# Redesigning a minibinder against a DUF6966 domain

The surface covered by the binder combined helices and loops, with exposed tyrosines and aliphatic side chains interspersed among charged groups. It belonged to a DUF6966 domain-containing protein from the Terrabacteria group.

Target sequence: MDYYLQALQTMHYILNSQNDPNAWFENWVKWISKDITDWEFRQNTDHHIRAYGGMGSFNDLPQIRGGNGNYSIIFDLLRSFCYRFAHLYGKVNKPLDELEEEILHDICNADYQPYKVVNEQVTDYLRAGTLLKNIDVIR

The starting minibinder, 83 residues long: MSDLEYAEYKLHRALNEAKRTGDPKLKKQAELYEEALEALKKKDLKKVDKILKEMYDYAKKNGLDNNAGQLRTIRNIIAKEMQ

Predicted structure:
């Protein structure tokens, strides 16, 4: 199953779940929705790349809440994955599954001991193609 | 998760990326990430912010926009905790 698509869909879900009185997350929900469409139908990552950089970018979100505190960790992992994938896709001569697995391996690290269990569950669900289905059972 | 625990997590992730990247500009920051983490564990928030500012200025100067954005997010967390 496509790791980038799962990551985008899961970030979309997490952003949409946020209590959003200042409408900071709503605009990013819409942004990610277009990223999903661009990827599913055009295999294009350019719109997602434009989410990064500058003040008010995708890196400037308030801390993500929810999921028993796990959403912030999960979201940060997925955002890092999507950033790396979007910047490398089409620029390296490498099969899609190999690129995705190399990126996942690089950003998931046992040295993150306090959050190792959460990261391992995200990794396992990504590989199984079931991350979004299982997002709320991650502990 | 407290805001400081989240800041610590983001620093660990950034350190890992800096060590594993092929980008030598990001690799140069690994020692500063380690120093920032050490200061954060001691709750020396002024030192954390000083190190993060140096890293942010470097990132901006070198066009590392994603890195700069993540550093700004961490600095905002630290600044709120110092109030």
């Amino acid at each position: 199953m496509d790791y980038y698509l799962q990551a985008l869909q899961t970030m979309h879900y997490i952003l949409n779940s946020q209590n959003d009185p200042n409408a900071w997350f709503e605009n990013w929900v819409k942004w990610i929705s277009k990223d999903i469409t661009d990827w599913e139908f055009r295999q294009n990552t350019d719109h997602h790349i434009r989410a990064y950089g500058g003040m008010g970018s995708f890196n400037d979100l308030p801390q993500i809440r929810g999921g028993n505190g796990n959403y912030s960790i999960i979201f940060d992992l997925l955002r890092s994955f999507c950033y790396r994938f979007a910047h490398l896709y089409g620029k390296v001569n490498k099969p899609l599954d190999e690129l995705e697995e190399e990126i996942l391996h690089d950003i998931c690290n046992a040295d993150y001991q306090p959050y190792k269990v959460v990261n391992e569950q995200v990794t396992d669900y990504l590989r199984a193609g079931t991350l979004l289905k299982n997002i709320d059972v991650i502990r | 998760m407290s805001d400081l625990e989240y800041a610590e997590y983001k620093l660990h992730r950034a350190l890992n990326e800096a060590k594993r990247t092929g980008d030598p500009k990001l690799k140069k920051q690994a020692e500063l990430y380690e120093e920032a983490l050490e200061a954060l564990k001691k709750k020396d928030l002024k030192k954390v912010d000083k190190i993060l500012k140096e890293m942010y200025d470097y990132a901006k100067k070198n066009g590392l926009d994603n890195n700069a954005g993540q550093l700004r997010t961490i600095r905002n967390i630290i600044a709120k905790e110092m109030q």

The binder's first helix lay across target Ile73, Asp76, Asp106 and Tyr112, while its fourth helix met target Tyr52, Asn59, Asp60 and Tyr83. Each round applied one or more substitutions to the best design so far. All structures and binding effects described here were computed, not measured in a laboratory.

## Round 1: Asn66→Tyr

In the binder's fourth helix, Asn66 rested against target Tyr52 and Tyr83 and hydrogen-bonded to Asn59. With tyrosine in its place, predicted affinity rose sharply, and the substitution was kept.

Tyr66 retained those neighbours, added packing against target Arg79 and Ser80, and hydrogen-bonded to the Ser80 backbone. The ring probably filled this site more completely, with its hydroxyl providing a polar anchor.

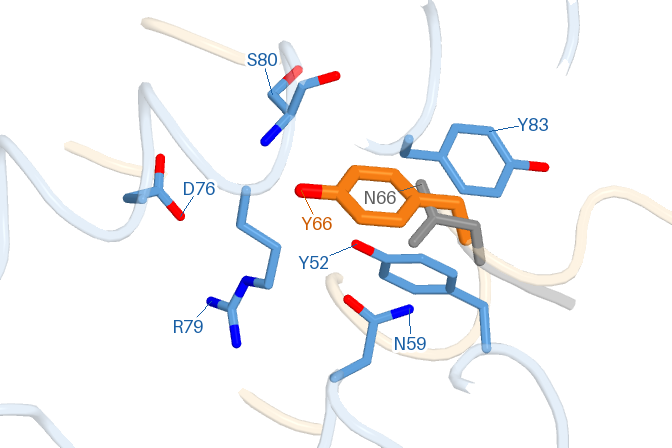
Asn66→Tyr, with the old side chain in gray, the new one in orange, and target residues including Tyr52, Ser80 and Tyr83 in blue. Dashes in these pictures mark polar contacts in a single prediction; some don't hold up in repeat predictions, and the text doesn't count them.

## Round 2: Met1→Ile

The binder's first residue, Met1, lay on target Ile73 and Tyr115. Isoleucine was predicted to boost binding and was carried forward.

Ile1 contacted target Gly69 and Ile73, and its backbone hydrogen-bonded to target Arg65. A less flexible hydrophobic side chain may have settled more readily on this patch.

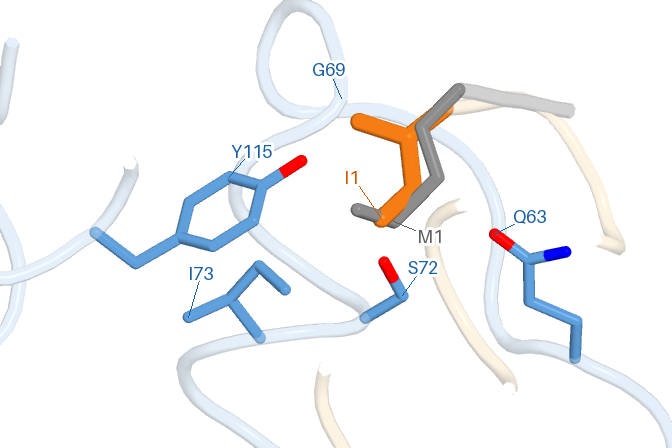
Met1→Ile beside target Gly69, Ile73 and Tyr115.

## Round 3: Ala7→Leu

Ala7, in the binder's first helix, had no persistent contact with the target. On substitution with leucine, the modelled interface deteriorated greatly, so alanine stayed.

Leucine found no partner either, and binder Ile1, Tyr9 and Arg13 lost hydrogen bonds to the target. The added bulk may have shifted the helix.

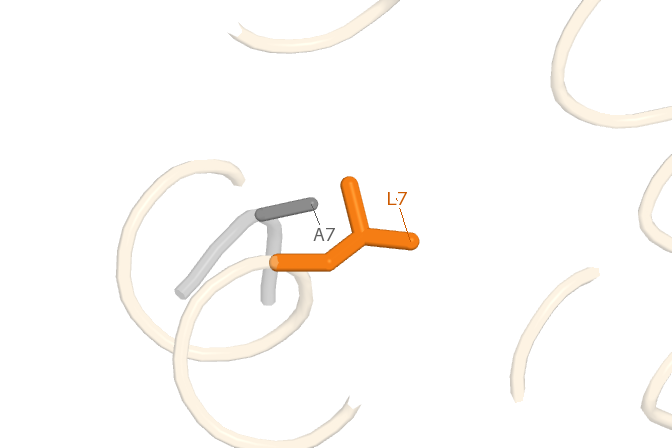
Ala7→Leu, with no target residue near enough to show.

## Round 4: Thr73→Arg

Binder Thr73 hydrogen-bonded from the fourth helix to the backbone of target Asn59. Predicted affinity fell with arginine, which was discarded.

Arg73 only grazed the target loop around Asn59 and Pro62, and the bond was gone. A short hydroxyl-bearing side chain apparently matched the distance to that backbone better.

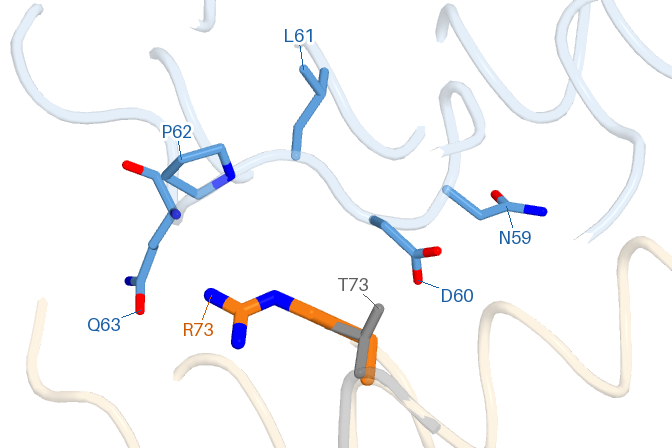
Thr73→Arg beside the target loop from Asn59 to Gln63.

## Round 5: Ala68→Phe

Although it sat in the binder's fourth helix, Ala68 made no lasting target contact. Phenylalanine was predicted to diminish binding severely and was not kept.

The binder could no longer be placed reliably on the target. One possibility was that the ring had too little room near the target loop around Gly54.

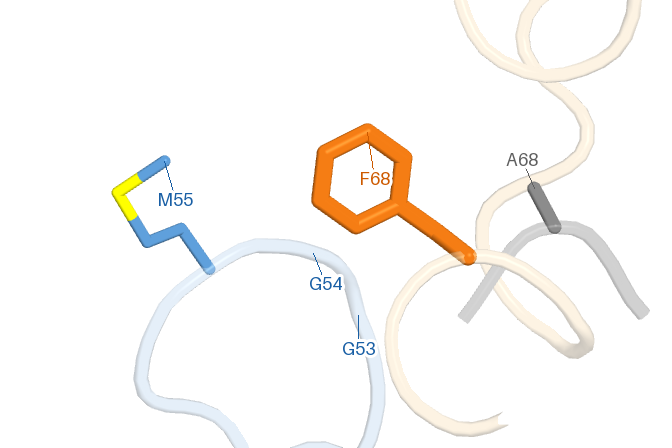
Ala68→Phe near target Gly53, Gly54 and Met55.

## Round 6: Ile51→Val + Asn67→Gly

Neither Ile51, in the binder's third helix, nor Asn67, in its fourth, touched the target consistently. With valine and glycine at these positions, predicted affinity was essentially unchanged, and the pair was not adopted.

The new residues also stayed clear of the target. Each substitution might have been harmless here, or their effects might have cancelled.

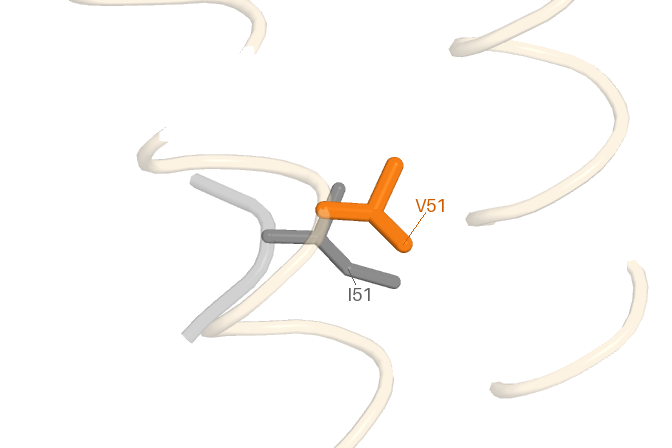
Ile51→Val, with no target residue in range.

## Round 7: Leu26→Lys

Leu26 belonged to the binder's second helix and had no regular partner on the target. The modelled interface deteriorated with lysine, and leucine was retained.

Lys26 did not engage the target, while binder Glu8 and Tyr9 lost hydrogen bonds to target Tyr112 and Asn119, respectively. Exchanging a hydrophobic residue for a charged one may have disturbed the binder's own packing.

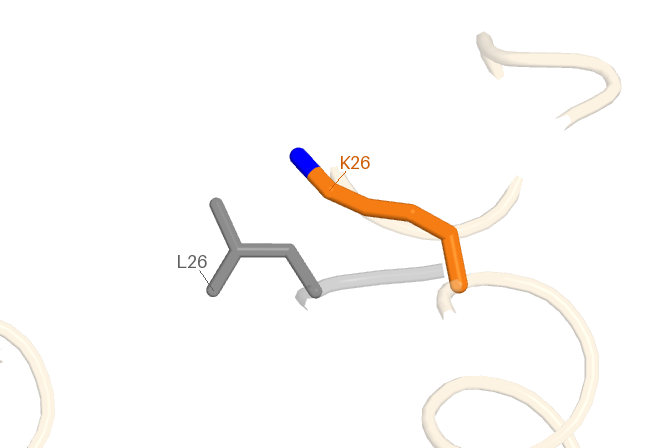
Leu26→Lys, with the old binder superimposed on the new pose and no target residue nearby.

## Round 8: Ala68→Phe + Thr73→Tyr

Binder Ala68 lacked a stable target contact, whereas Thr73 bonded to the backbone of target Asn59. When both became aromatic, predicted affinity fell steeply, and the pair was rejected.

No dependable model of the complex emerged. Phe68 alone had already done this in round 5, so the effect of Tyr73 could not be judged.

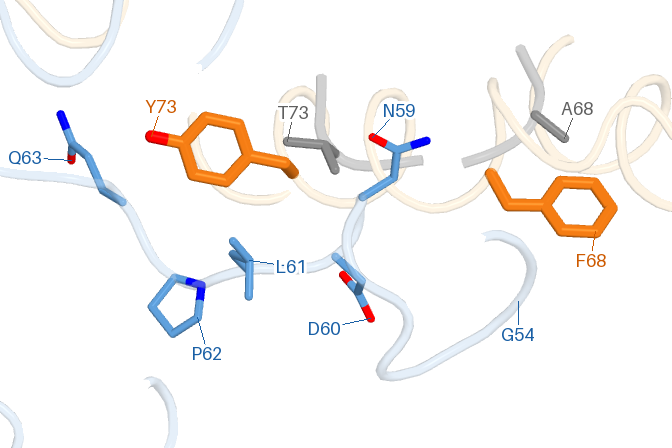
Ala68→Phe + Thr73→Tyr near target Gly54, Asn59, Asp60 and Pro62.

## Round 9: Arg20→His

At the end of the binder's first helix, Arg20 leaned on target Asp106. Histidine was predicted to diminish binding, so arginine remained.

His20 scarcely reached that aspartate. Being shorter and mostly uncharged, it was probably a poorer partner for an acidic patch.

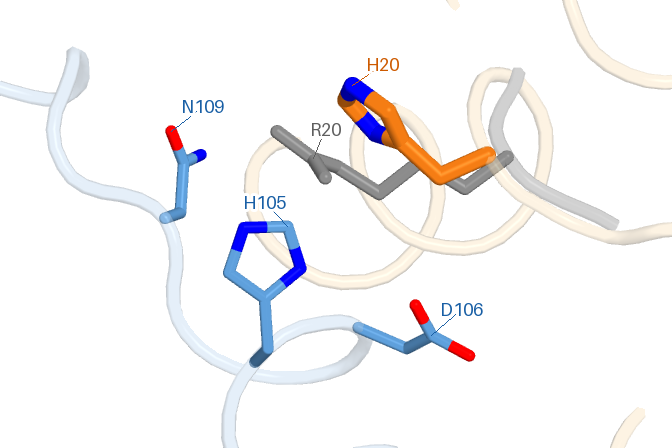
Arg20→His beside target His105, Asp106 and Asn109.

## Round 10: Glu8→Ala + Glu17→Thr

In the binder's first helix, Glu8 packed against and hydrogen-bonded to target Tyr112, and Glu17 touched target Ile107. The modelled interface improved with alanine and threonine, and both entered the best design so far.

Ala8 largely gave up its contact, but Thr17 packed against target Arg84 and hydrogen-bonded to the Asp106 backbone through both side chain and main chain. Binder Tyr9 also gained contact with target Asn109. Smaller, uncharged residues may have seated the helix better against this acidic stretch, although neither substitution could be credited alone.

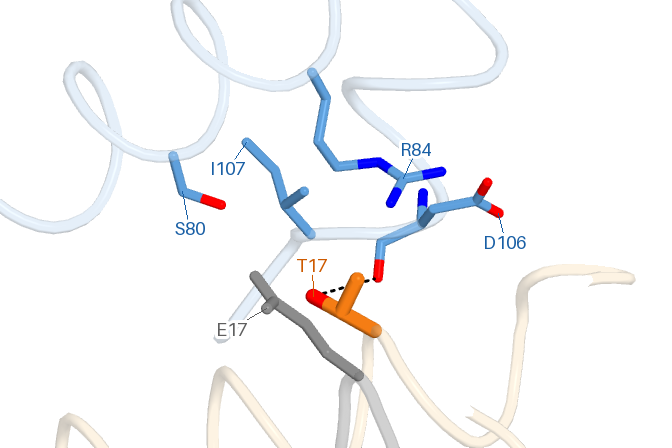
Glu17→Thr among target Ser80, Arg84, Asp106 and Ile107.

## Round 11: Tyr9→Leu + Thr21→Arg

Binder Tyr9 nestled among target Ile73, Asp76, Asn109, Tyr112 and Tyr115, hydrogen-bonding to Asn119 and the Ile73 backbone. Thr21, in a binder loop, touched target Asp106. Replacing both caused a large fall in predicted affinity, and neither change was kept.

The binder's position became uncertain. Leucine's lack of a ring and hydroxyl was a plausible cause, but Arg21 may have contributed.

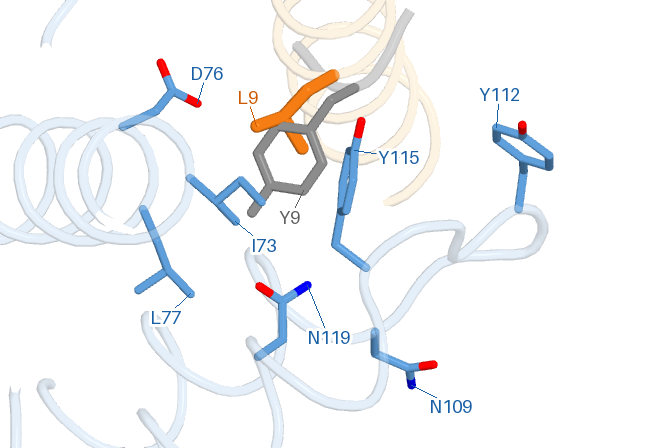
Tyr9→Leu amid target Ile73, Asp76, Tyr112, Tyr115 and Asn119.

## Round 12: Arg20→Val + Gln70→Asp

By now, binder Arg20 hydrogen-bonded to the backbones of target His105 and Cys108 and formed a salt bridge with Asp111. Gln70, in the binder's fourth helix, hydrogen-bonded to target Asn59. The double substitution was predicted to diminish binding greatly and was dropped.

Val20 kept only packing against target Asp106, and Asp70 brought a negative charge near target Asp76. Lost polar bonds and charge repulsion could both have mattered.

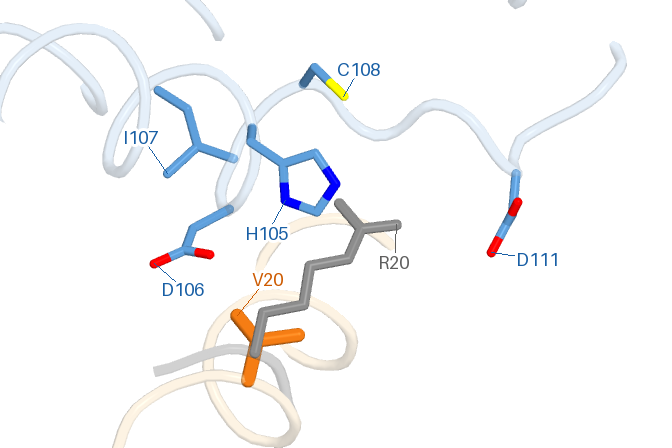
Arg20→Val near target His105, Asp106, Cys108 and Asp111.

## Round 13: Thr17→Glu + Tyr66→Met

Binder Thr17 held the backbone of target Asp106, while Tyr66 lay among target Tyr52, Ser80 and Tyr83. With glutamate restored and methionine introduced, the modelled interface deteriorated severely, and the variant was set aside.

The pose was too uncertain to assign contacts. Losing the ring was a likely cause, perhaps compounded by losing the threonine.

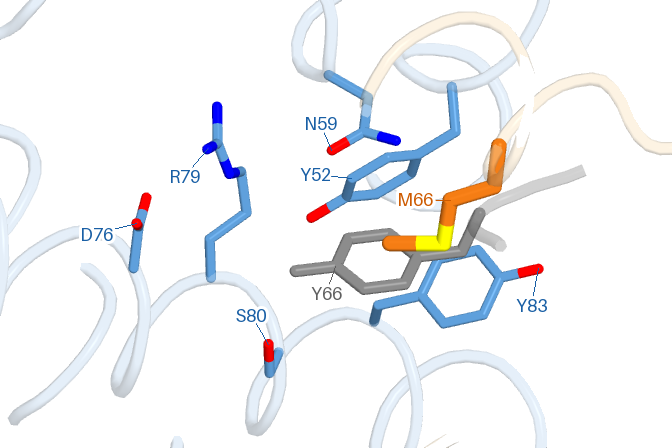
Tyr66→Met beside target Tyr52, Asn59, Ser80 and Tyr83.

## Round 14: Arg20→Lys + Gln70→Ser

Binder Arg20 bridged target His105, Cys108 and Asp111, and Gln70 bonded to target Asn59. Predicted affinity fell sharply with lysine and serine, so the originals stayed.

Lys20 still bonded to the target His105 backbone but not to Cys108 or Asp111, and Ser70 merely brushed target Asn59. Positive charge alone seemed unable to replace arginine's branched hydrogen-bonding group, though the shortening at position 70 could also have explained the result.

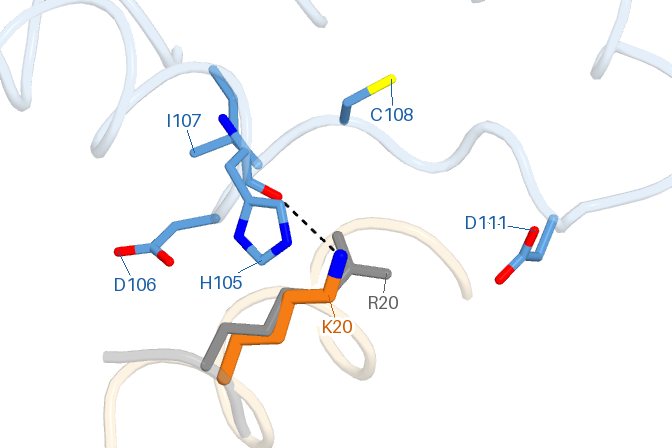
Arg20→Lys facing target His105, Asp106, Cys108 and Asp111.

## Round 15: Tyr66→Trp

Binder Tyr66 combined broad packing around target Tyr52 and Tyr83 with a hydrogen bond to the Ser80 backbone. Tryptophan was predicted to diminish binding and was not adopted.

Trp66 touched the same target residues but lacked that bond. This suggested that the hydroxyl, or tyrosine's particular fit, mattered beyond aromatic bulk.

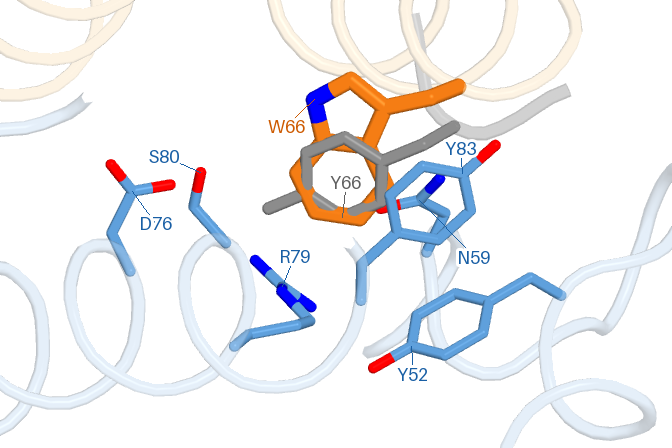
Tyr66→Trp among target Tyr52, Arg79, Ser80 and Tyr83.

## Round 16: Ala8→Glu + Tyr66→Ala

Binder Ala8 only skimmed target Tyr112, whereas Tyr66 occupied the site lined by target Tyr52, Ser80 and Tyr83. After both were replaced, the modelled interface deteriorated drastically, and the pair was discarded.

No trustworthy binding position was found. Removal of the ring was the likelier cause, given the other results at position 66, but the restored glutamate was not tested separately.

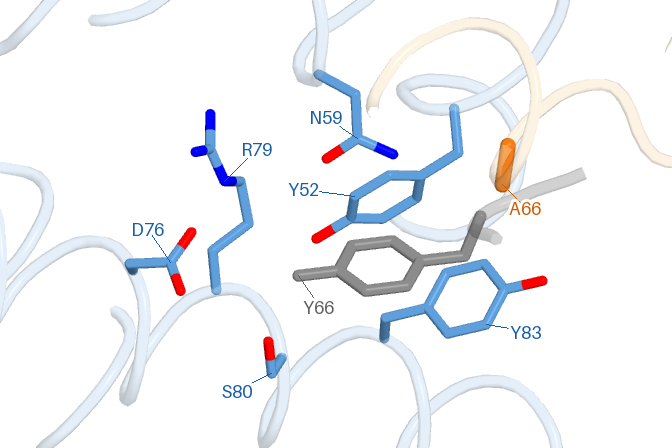
Tyr66→Ala near target Tyr52, Asn59, Ser80 and Tyr83.

## Round 17: Asn67→Gly

Binder Asn67, next to Tyr66, had no sustained target contact. With glycine as the sole substitution, predicted affinity fell steeply, and asparagine was retained.

Gly67 gained no partner, while binder Tyr9 and His12 lost hydrogen bonds to target Asn109. Glycine can loosen a helix, yet it had been tolerated alongside Ile51→Val on the earlier design in round 6. Its effect apparently depended on context, in a way the contacts did not explain.

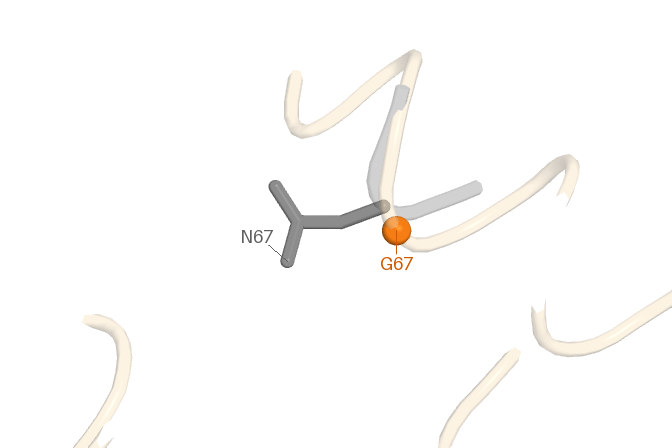
Asn67→Gly, with no target residue close enough to appear.

## The resulting design

The best design overall came from round 10 and carried Met1→Ile + Glu8→Ala + Glu17→Thr + Asn66→Tyr. Its interface was modelled with confidence, and its predicted affinity was far above that of the start.

Final sequence: ISDLEYAAYKLHRALNTAKRTGDPKLKKQAELYEEALEALKKKDLKKVDKILKEMYDYAKKNGLDYNAGQLRTIRNIIAKEMQ

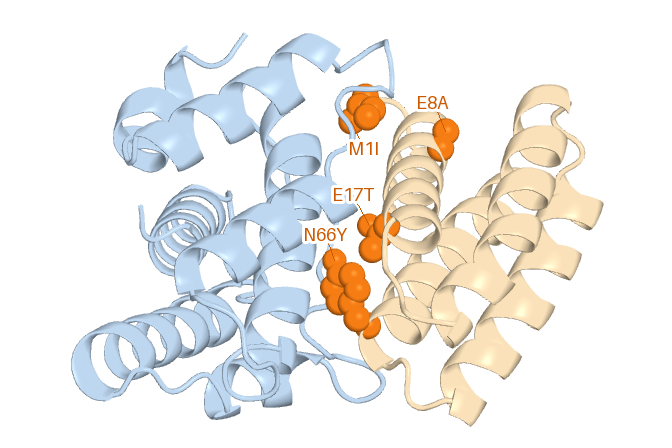
The final complex, with the target in pale blue, the binder in pale orange and the side chains that differ from the start as orange spheres.

## What the predictions favored

On the binder's fourth helix, the predictions favored tyrosine at position 66, packed against target Tyr52 and Tyr83 and bonded to the Ser80 backbone. Nearby, binder Gln70 and the short Thr73 supplied hydrogen bonds to target Asn59, and binder Arg72 paired with target Asp60.

Along the first helix, the favored design placed aromatic Tyr9 against target Ile73 and Tyr115, and basic Lys10 and Arg13 against target Asp76. Binder His12, Asn16, Thr17 and Arg20 hydrogen-bonded to the target stretch from His105 to Asp111, often to its backbone. Isoleucine was preferred to methionine at binder position 1, and Ala8 and Thr17 were favored as a pair.

The predictions argued against replacing binder Tyr66 or Arg20 and, less certainly, against an acidic residue at position 70. They also disfavored bulk at binder positions 7 and 68, lysine at 26 and, in the final design, glycine at 67, even though none of these last positions held a lasting contact with the target.